Designing a minibinder against a DUF722 domain-containing protein

Target sequence: MSKRLRQAHYKLIEDELRYYHSTKKEMLEKRANIVMGSMHQEFRDENQGGSSSGQISNEVEQRVMLLQMDREIQRMSNTVRAIDTVLSTLSDEDKQLVHFRYWDRSRPTWTWIACKLNISESTAKRKRKEIIYKIAERLGY

Starting minibinder: DDESEDELEDLFADFGPEEFRLGRFAFQALLALLRRLRRTGDGPRRRRIFQFMREVLEILREAAEDEPGAAELYDRGRRIYRRARRRRRRR

This is the structural model for those sequences.
């Protein structure tokens, strides 16, 4: 099949895979900040004794920041969601391939990964490419 | 059974920021919501407090996947929510 996936998009997806866990952590942190800010907005009329002109300006700045963070989470979630979906379709061994290739701190070689999974290096690299292409398809590349 | 704020603050003090950062943040938000709930009578504002508590609990649940101490905070948070949902009151 003629693939239209450009090398730049391929490398971008590999980068997104490498940072997948940190992206999820950042998304969760941003979501927590949105919830806290929303609580502050919802209950500010019950927080007596702090109202001033400076307080009003600060609240407007907080609302703008919350909207920007929500938009950032939406952009990040498209990539994470695409990766999550593809991962959910993988066999346990293919999940291990992704882990060893992108998330293992020892940064094992393809030779080591292939040996660990009891497959050839060419098979491991082909499986990795298929996984990247599945993610690209869900992202609309 | 009522939970002591001092006991919970001691738990936070025993762990480093990396181990509890997001779970600690979310659990502190849950405690703030509980304190507000105790001052809020029946009505739509009380329902919104429960909605926020559920959102905070979901953050805790996800944090428990990555943070070693957050699982205990999640378990405690679930108990706080269920007790508050049943309208059990402190005297």
């Amino acid at each position: 099949m003629s693939k239209r996936l450009r090398q730049a998009h391929y490398k971008l997806i590999e980068d997104e895979l490498r940072y997948y866990h940190s992206t999820k952590k950042e998304m969760l942190e941003k979501r927590a900040n949105i919830v806290m800010g929303s609580m502050h907005q919802e209950f500010r009329d019950e927080n007596q004794g702090g109202s001033s002109s400076g307080q009003i300006s600060n609240e407007v700045e907080q609302r703008v920041m919350l909207l920007q963070m929500d938009r950032e989470i939406q952009r990040m979630s498209n990539t994470v969601r695409a990766i999550d979906t593809v991962l959910s379709t993988l066999s346990d061994e293919d999940k291990q391939l992704v882990h060893f290739r992108y998330w293992d701190r020892s940064r094992p070689t393809w030779t080591w990964i292939a040996c660990k999974l009891n497959i050839s290096e060419s098979t491991a690299k082909r499986k990795r490419k298929e996984i990247i292409y599945k993610i690209a398809e869900r992202l609309g590349y | 059974d009522d939970e002591s704020e001092d006991e919970l603050e001691d738990l936070f003090a025993d762990f480093g920021p990396e181990e509890f950062r997001l779970g600690r943040f979310a659990f502190q938000a849950l405690l703030a919501l509980l304190r507000r709930l105790r001052r809020t009578g029946d009505g739509p504002r009380r329902r919104r407090i429960f909605q926020f508590m559920r959102e905070v609990l979901e953050i805790l649940r996800e944090a428990a996947e990555d943070e070693p101490g957050a699982a205990e905070l999640y378990d405690r948070g679930r108990r706080i929510y269920r007790r508050a949902r049943r309208r059990r009151r402190r005297r």

All structures and outcomes here come from computer modelling, and none has been tested experimentally.

What does A32M/L73V do to the starting design? It is predicted to improve binding. The binder's A32, in its second helix, has no lasting contact with the target, whereas methionine reaches the target's M39. V73, in the fourth helix, stays out of the interface like the leucine before it. The binder's F25 also gains the target's V35, though a few other contacts fade. Added nonpolar contact is the likeliest explanation, but the substitutions are not tested separately. Both are kept, and this design becomes the incumbent, the best so far.

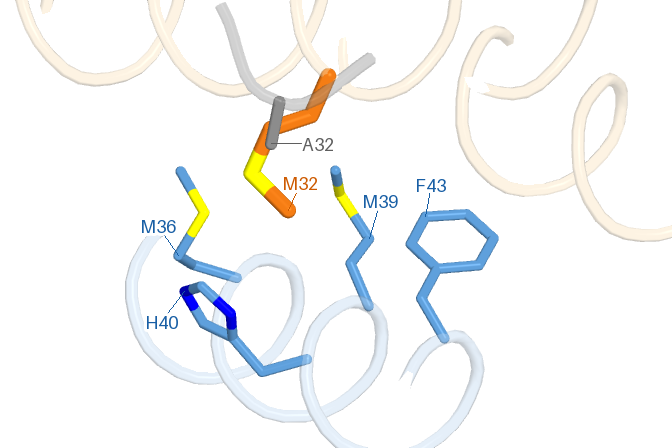
A32M beside target M36, M39, H40 and F43, with the old side chain gray, the new one orange and the target's residues blue. In every panel, a dashed line is a polar contact in that particular model; the discussion ignores those that don't recur across predictions.

How does Q28R/R36H compare? It ranks about level, so the incumbent stays. Both positions lie in the binder's second helix. Q28 only grazes the target's M36, and arginine loses that touch. The binder's R36 lies against the target's F43 and E46, hydrogen-bonding to the backbone of the first and forming a salt bridge with the second. Histidine keeps only the F43 packing, which suggests those polar bonds are dispensable.

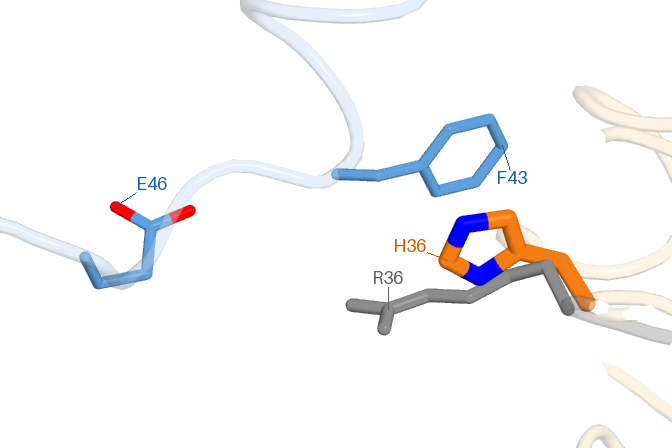
R36H with target F43 and E46.

What happens with L22F/L33F, both in the second helix? Predicted affinity falls. At binder position 22, phenylalanine meets the target's L28 and E29 just as leucine does. At 33, it trades the target's F43 for V35 while keeping M39. The binder's A29 also loses M39, and its R36 and R39 lose contacts with E46. The bulkier ring at 33 may disturb its neighbours, although the pair leaves this unproven.

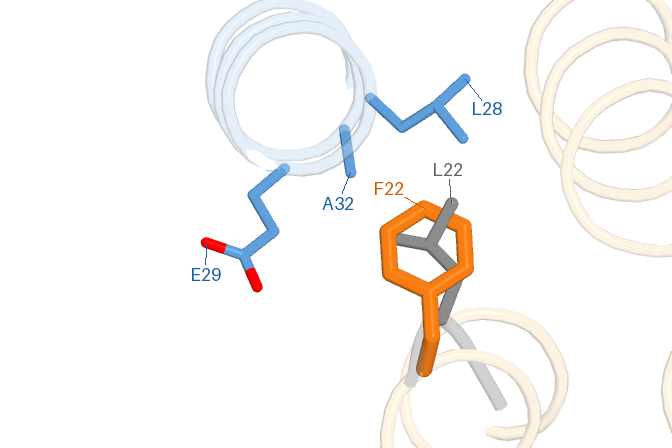
L22F with target L28, E29 and A32.

And Q28Y/E55H? This design scores below the incumbent. Tyrosine turns a glancing contact with the target's M36 into real packing, and histidine, in the binder's third helix, does the same at the target's V35. Meanwhile the binder's R36 stops resting against E46. These contacts do not clearly explain the drop, but they show that touching more of the target need not help.

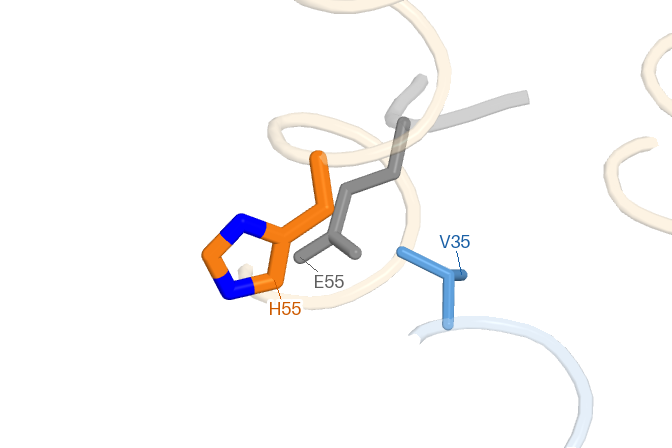
E55H with target V35.

Where does L22I/I59D land? It ranks far lower, and the model cannot place the binder reliably. In the incumbent, L22 covers the target's L28 and E29, while I59, in the third helix, sits against the target's R31 and A32. Aspartate might seem a match for arginine, but it puts a short, charged group where a hydrocarbon side chain fitted. That is a plausible cause, though L22I may contribute.

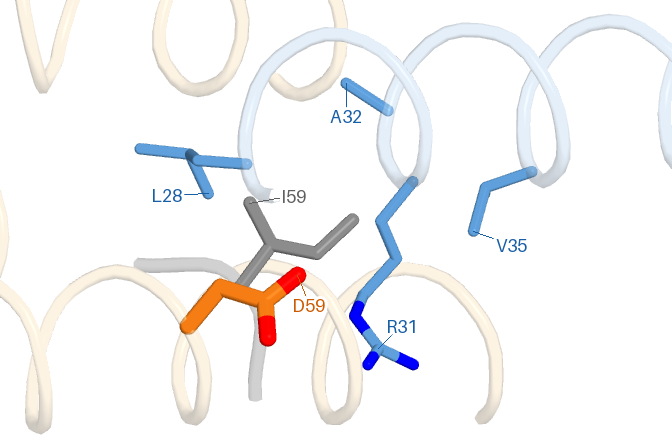
I59D with target L28, R31, A32 and V35.

What comes of S4D/P17H? The ranking hardly moves. Binder positions 4 and 17, in the first and second helices, make no regular contact with the target before or after. A salt bridge appears between the binder's D66 and the target's K24, without evident benefit, and neither substitution is kept.

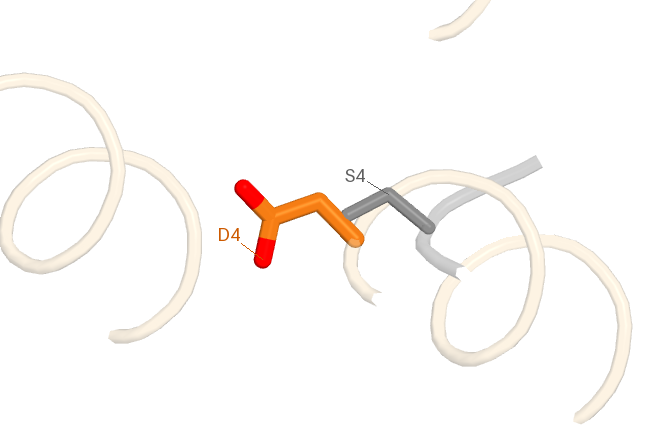
S4D, with no target residue near enough to be drawn.

How does R36H fare when paired with E65A? Predicted affinity is essentially unchanged. Histidine again keeps the target's F43 and gives up arginine's polar bonds, while the binder's M32 picks up F43 too. E65, in the binder's third helix, only brushes the target's K24, so alanine has little contact to lose. The incumbent stands.

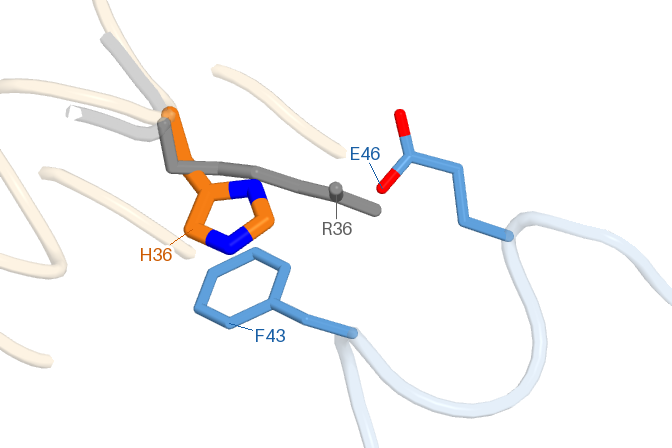
R36H next to target F43 and E46.

What is the effect of F25L/E62A? It is expected to reduce affinity. F25, in the binder's second helix, spreads its ring over the target's A32, V35 and M36. The smaller leucine only skims A32 and M36. In the third helix, alanine at 62 retains the target's L28 but cannot form glutamate's salt bridge with R31. Poorer coverage of the nonpolar patch seems a likely cause, though the two effects cannot be separated.

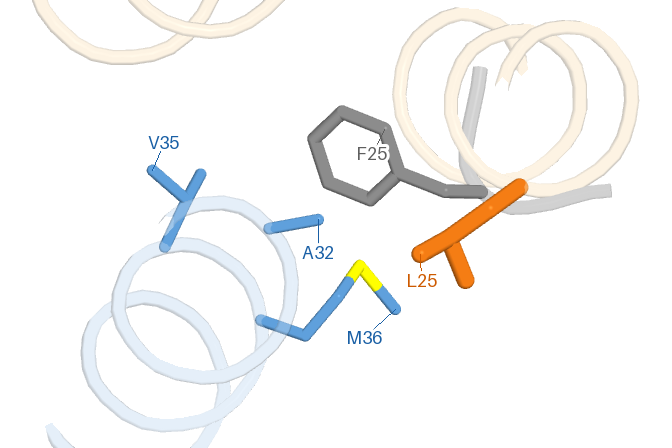
F25L with target A32, V35 and M36.

What about R45L/I59F, both in the third helix? The pair is predicted to impair binding severely, and no dependable complex emerges. The binder's R45 lightly touches the target's E42, F43, D45 and E46, a mostly acidic patch poorly suited to leucine. Phenylalanine at 59 remains nonpolar but may be too large for isoleucine's place against the target's R31 and A32. Either substitution could be responsible.

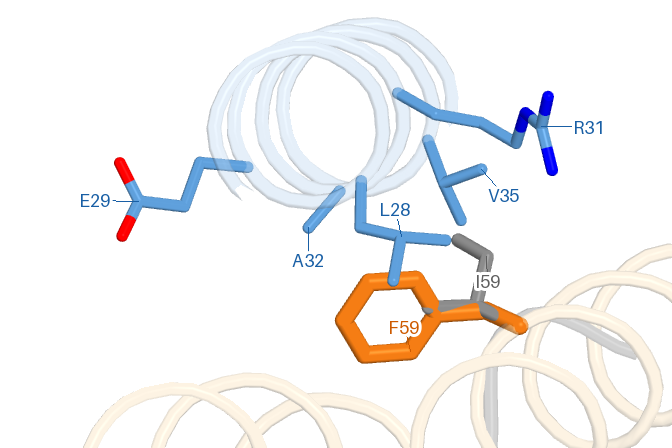
I59F with target L28, E29, R31, A32 and V35.

How does R21M/I49Q turn out? It ranks lower. Uncharged methionine removes the salt bridge from R21, in the binder's second helix, to the target's E29. In the third helix, I49 rests on the target's F43, whereas polar glutamine leaves that ring and just reaches E46. Nonpolar contacts shift elsewhere, with the binder's F25 losing the target's A32 and V35. Each substitution gives up a well-matched partner, so both may cost something.

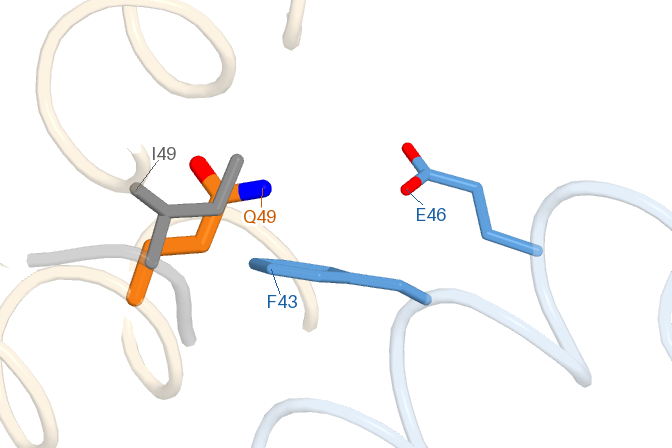
I49Q with target F43 and E46.

What does F25I/I59V do? Predicted affinity falls sharply. Isoleucine at binder position 25 holds the target's A32 but loses V35 and M36. Valine at 59 keeps R31 and loses the target's A32, and the binder's L33 lets go of F43. Both replacements are nonpolar but smaller, which suggests that this stretch of target helix needs side chains large enough to cover it.

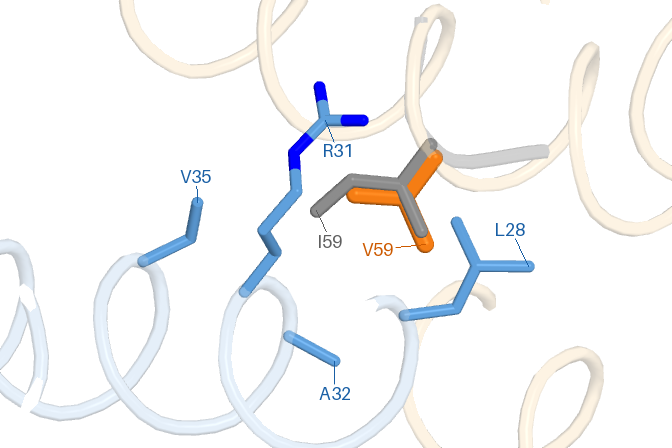
I59V with target L28, R31, A32 and V35.

How does L22P/E67H rank? It comes out about even, and is not kept. Proline gives up leucine's contacts with the target's L28 and E29. Histidine, in a binder loop where glutamate stayed clear of the target, comes lightly against L28. The binder's I59 gains V35 as its F25 loses it. These shifts may offset one another, or position 22 may simply be tolerant.

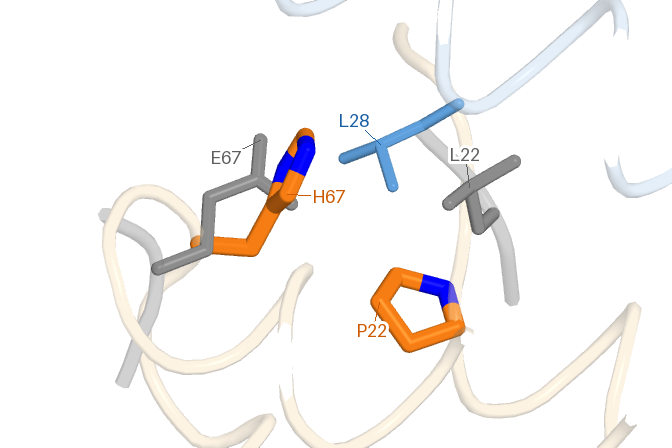
L22P/E67H near target L28, with the old binder laid onto the new pose.

What follows from A29V/E65A? The variant scores below the incumbent. At position 29, in the binder's second helix, valine meets the target's M39 just as alanine does. A65 drops the faint K24 contact, and the binder's R36 no longer lies against E46. Since E65A was tolerated alongside R36H, suspicion falls on valine, whose branched side chain may crowd a close approach between helices.

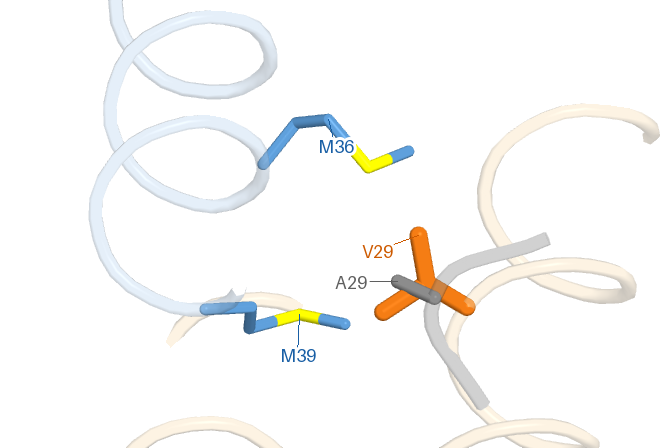
A29V with target M36 and M39.

What does R36H do together with E62I? The pair is expected to enhance affinity. This time histidine lies against the target's F43 and E46 and hydrogen-bonds to E46. Isoleucine at 62 gives up the R31 salt bridge but packs against the target's K24 as well as L28, and the binder's D66 pairs with K24. Because R36H made no difference in its earlier pairings, E62I is the likelier source of the gain, perhaps by covering leucine and the hydrocarbon stem of lysine. Both pass into the new incumbent.

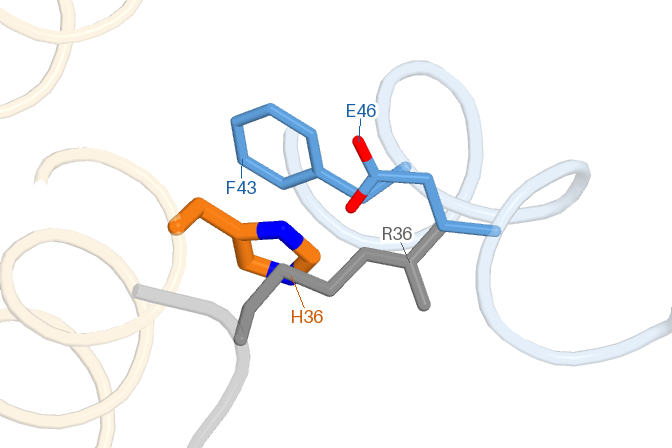
R36H alongside target F43 and E46.

Where does F52Y/I59D leave the design? It ranks far lower, with no trustworthy placement on the target. F52, in the binder's third helix, lies across the target's S38, M39 and E42, where tyrosine would have to accommodate an extra hydroxyl. Aspartate again replaces the isoleucine facing the target's R31 and A32. Both designs carrying I59D fare this way, making it the main suspect and leaving tyrosine's own effect unknown.

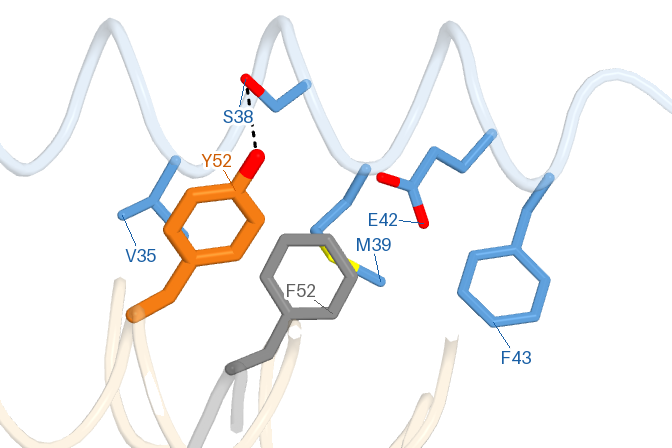
F52Y with target V35, S38, M39, E42 and F43.

What happens with V56I/I62E? Predicted affinity drops. Isoleucine at 56, in the binder's third helix, adds a faint touch on the target's M39 to valine's slight contact with V35. Restoring glutamate at 62 recovers the R31 salt bridge but loses the packing against K24. Salt bridges from the binder's R45 to E46 and from its E65 to K24 also disappear. This supports a preference for isoleucine over glutamate at 62, although V56I may share the blame.

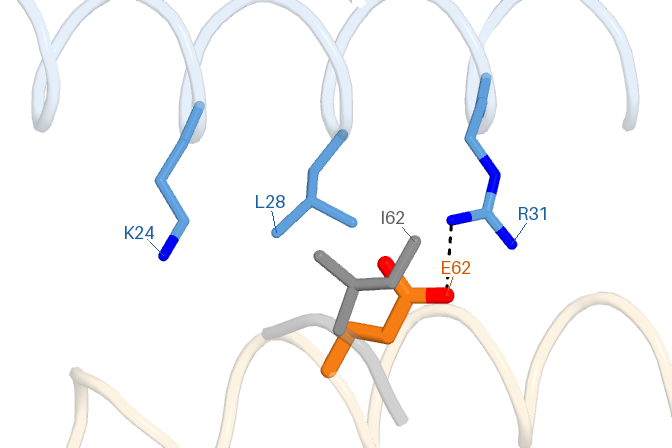
I62E with target K24, L28 and R31.

And Q28I/R48N? It scores far below the incumbent, and the binder's position becomes uncertain. Its Q28 has only a marginal contact with the target's M36. R48, in the third helix, lies along the target's E42 and forms a salt bridge with it. Asparagine has neither that reach nor that charge, so it is the more obvious suspect, but Q28I cannot be cleared.

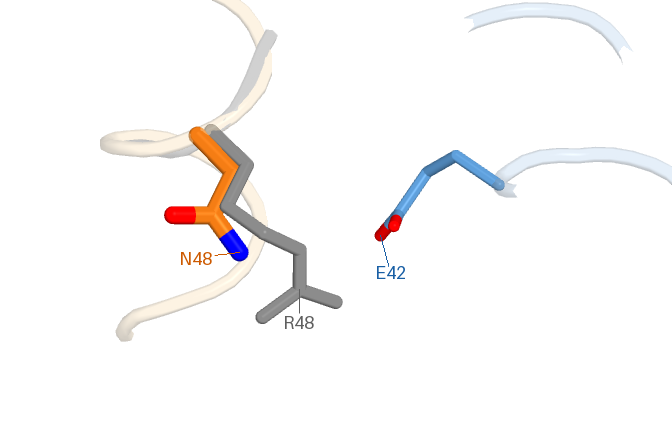
R48N near target E42, with the variant laid onto the earlier design's pose.

How does L22F/E65P compare? It ranks higher, and both substitutions are kept. Leucine at 22 contacts only the target's L28 in this incumbent, while phenylalanine spans L28 and E29. Proline at 65 gives up a salt bridge with K24 but also removes a negative charge close to the target's D84. The binder's R45 gains a salt bridge with E42, and its I62 a backbone hydrogen bond to K24. Broader packing and less repulsion may both help, but L22F ranked lower when paired with L33F, so its benefit is not established alone.

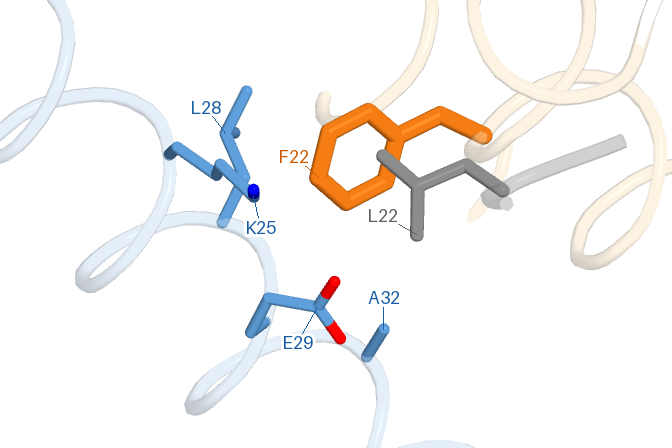
L22F with target K25, L28, E29 and A32.

This last design is the best overall and ranks far above the start, with a confidently modelled interface. It carries L22F, A32M, R36H, E62I, E65P and L73V.

Final minibinder: DDESEDELEDLFADFGPEEFRFGRFAFQALLMLLRHLRRTGDGPRRRRIFQFMREVLEILRIAAPDEPGAAEVYDRGRRIYRRARRRRRRR

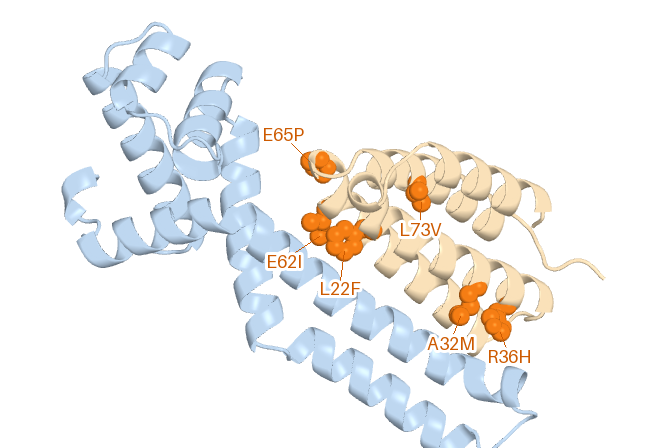
The final complex, with the target pale blue, the binder pale orange and side chains that differ from the start as orange spheres.

The predictions favor a binder whose second and third helices lay closely fitted nonpolar side chains along the target helix from K24 to E46. Binder position 25 suits a broad aromatic ring over the target's A32, V35 and M36. Position 59 suits isoleucine against R31 and A32, since every design with aspartate, phenylalanine or valine there ranks far lower. Around the target's M39 and F43, the favored binder has a small A29, a long M32, and nonpolar L33, I49 and F52. At the target's L28 it has I62 and F22, though position 22 appears more forgiving.

Polar partners belong around this core: the binder's R21 for the target's E29, R45 and R48 for E42 and E46, H36 for E46, E55 for R31, and D66 for K24. The predictions argue against shrinking positions 25 and 59, enlarging 29 or 33, putting polar groups at 49 or 59, and removing the arginines that face target acids. They also give no reason to prefer a salt bridge at 62 over good packing. Because every trial changes a pair of residues, these preferences are inferences, and they are firmest where several trials agree.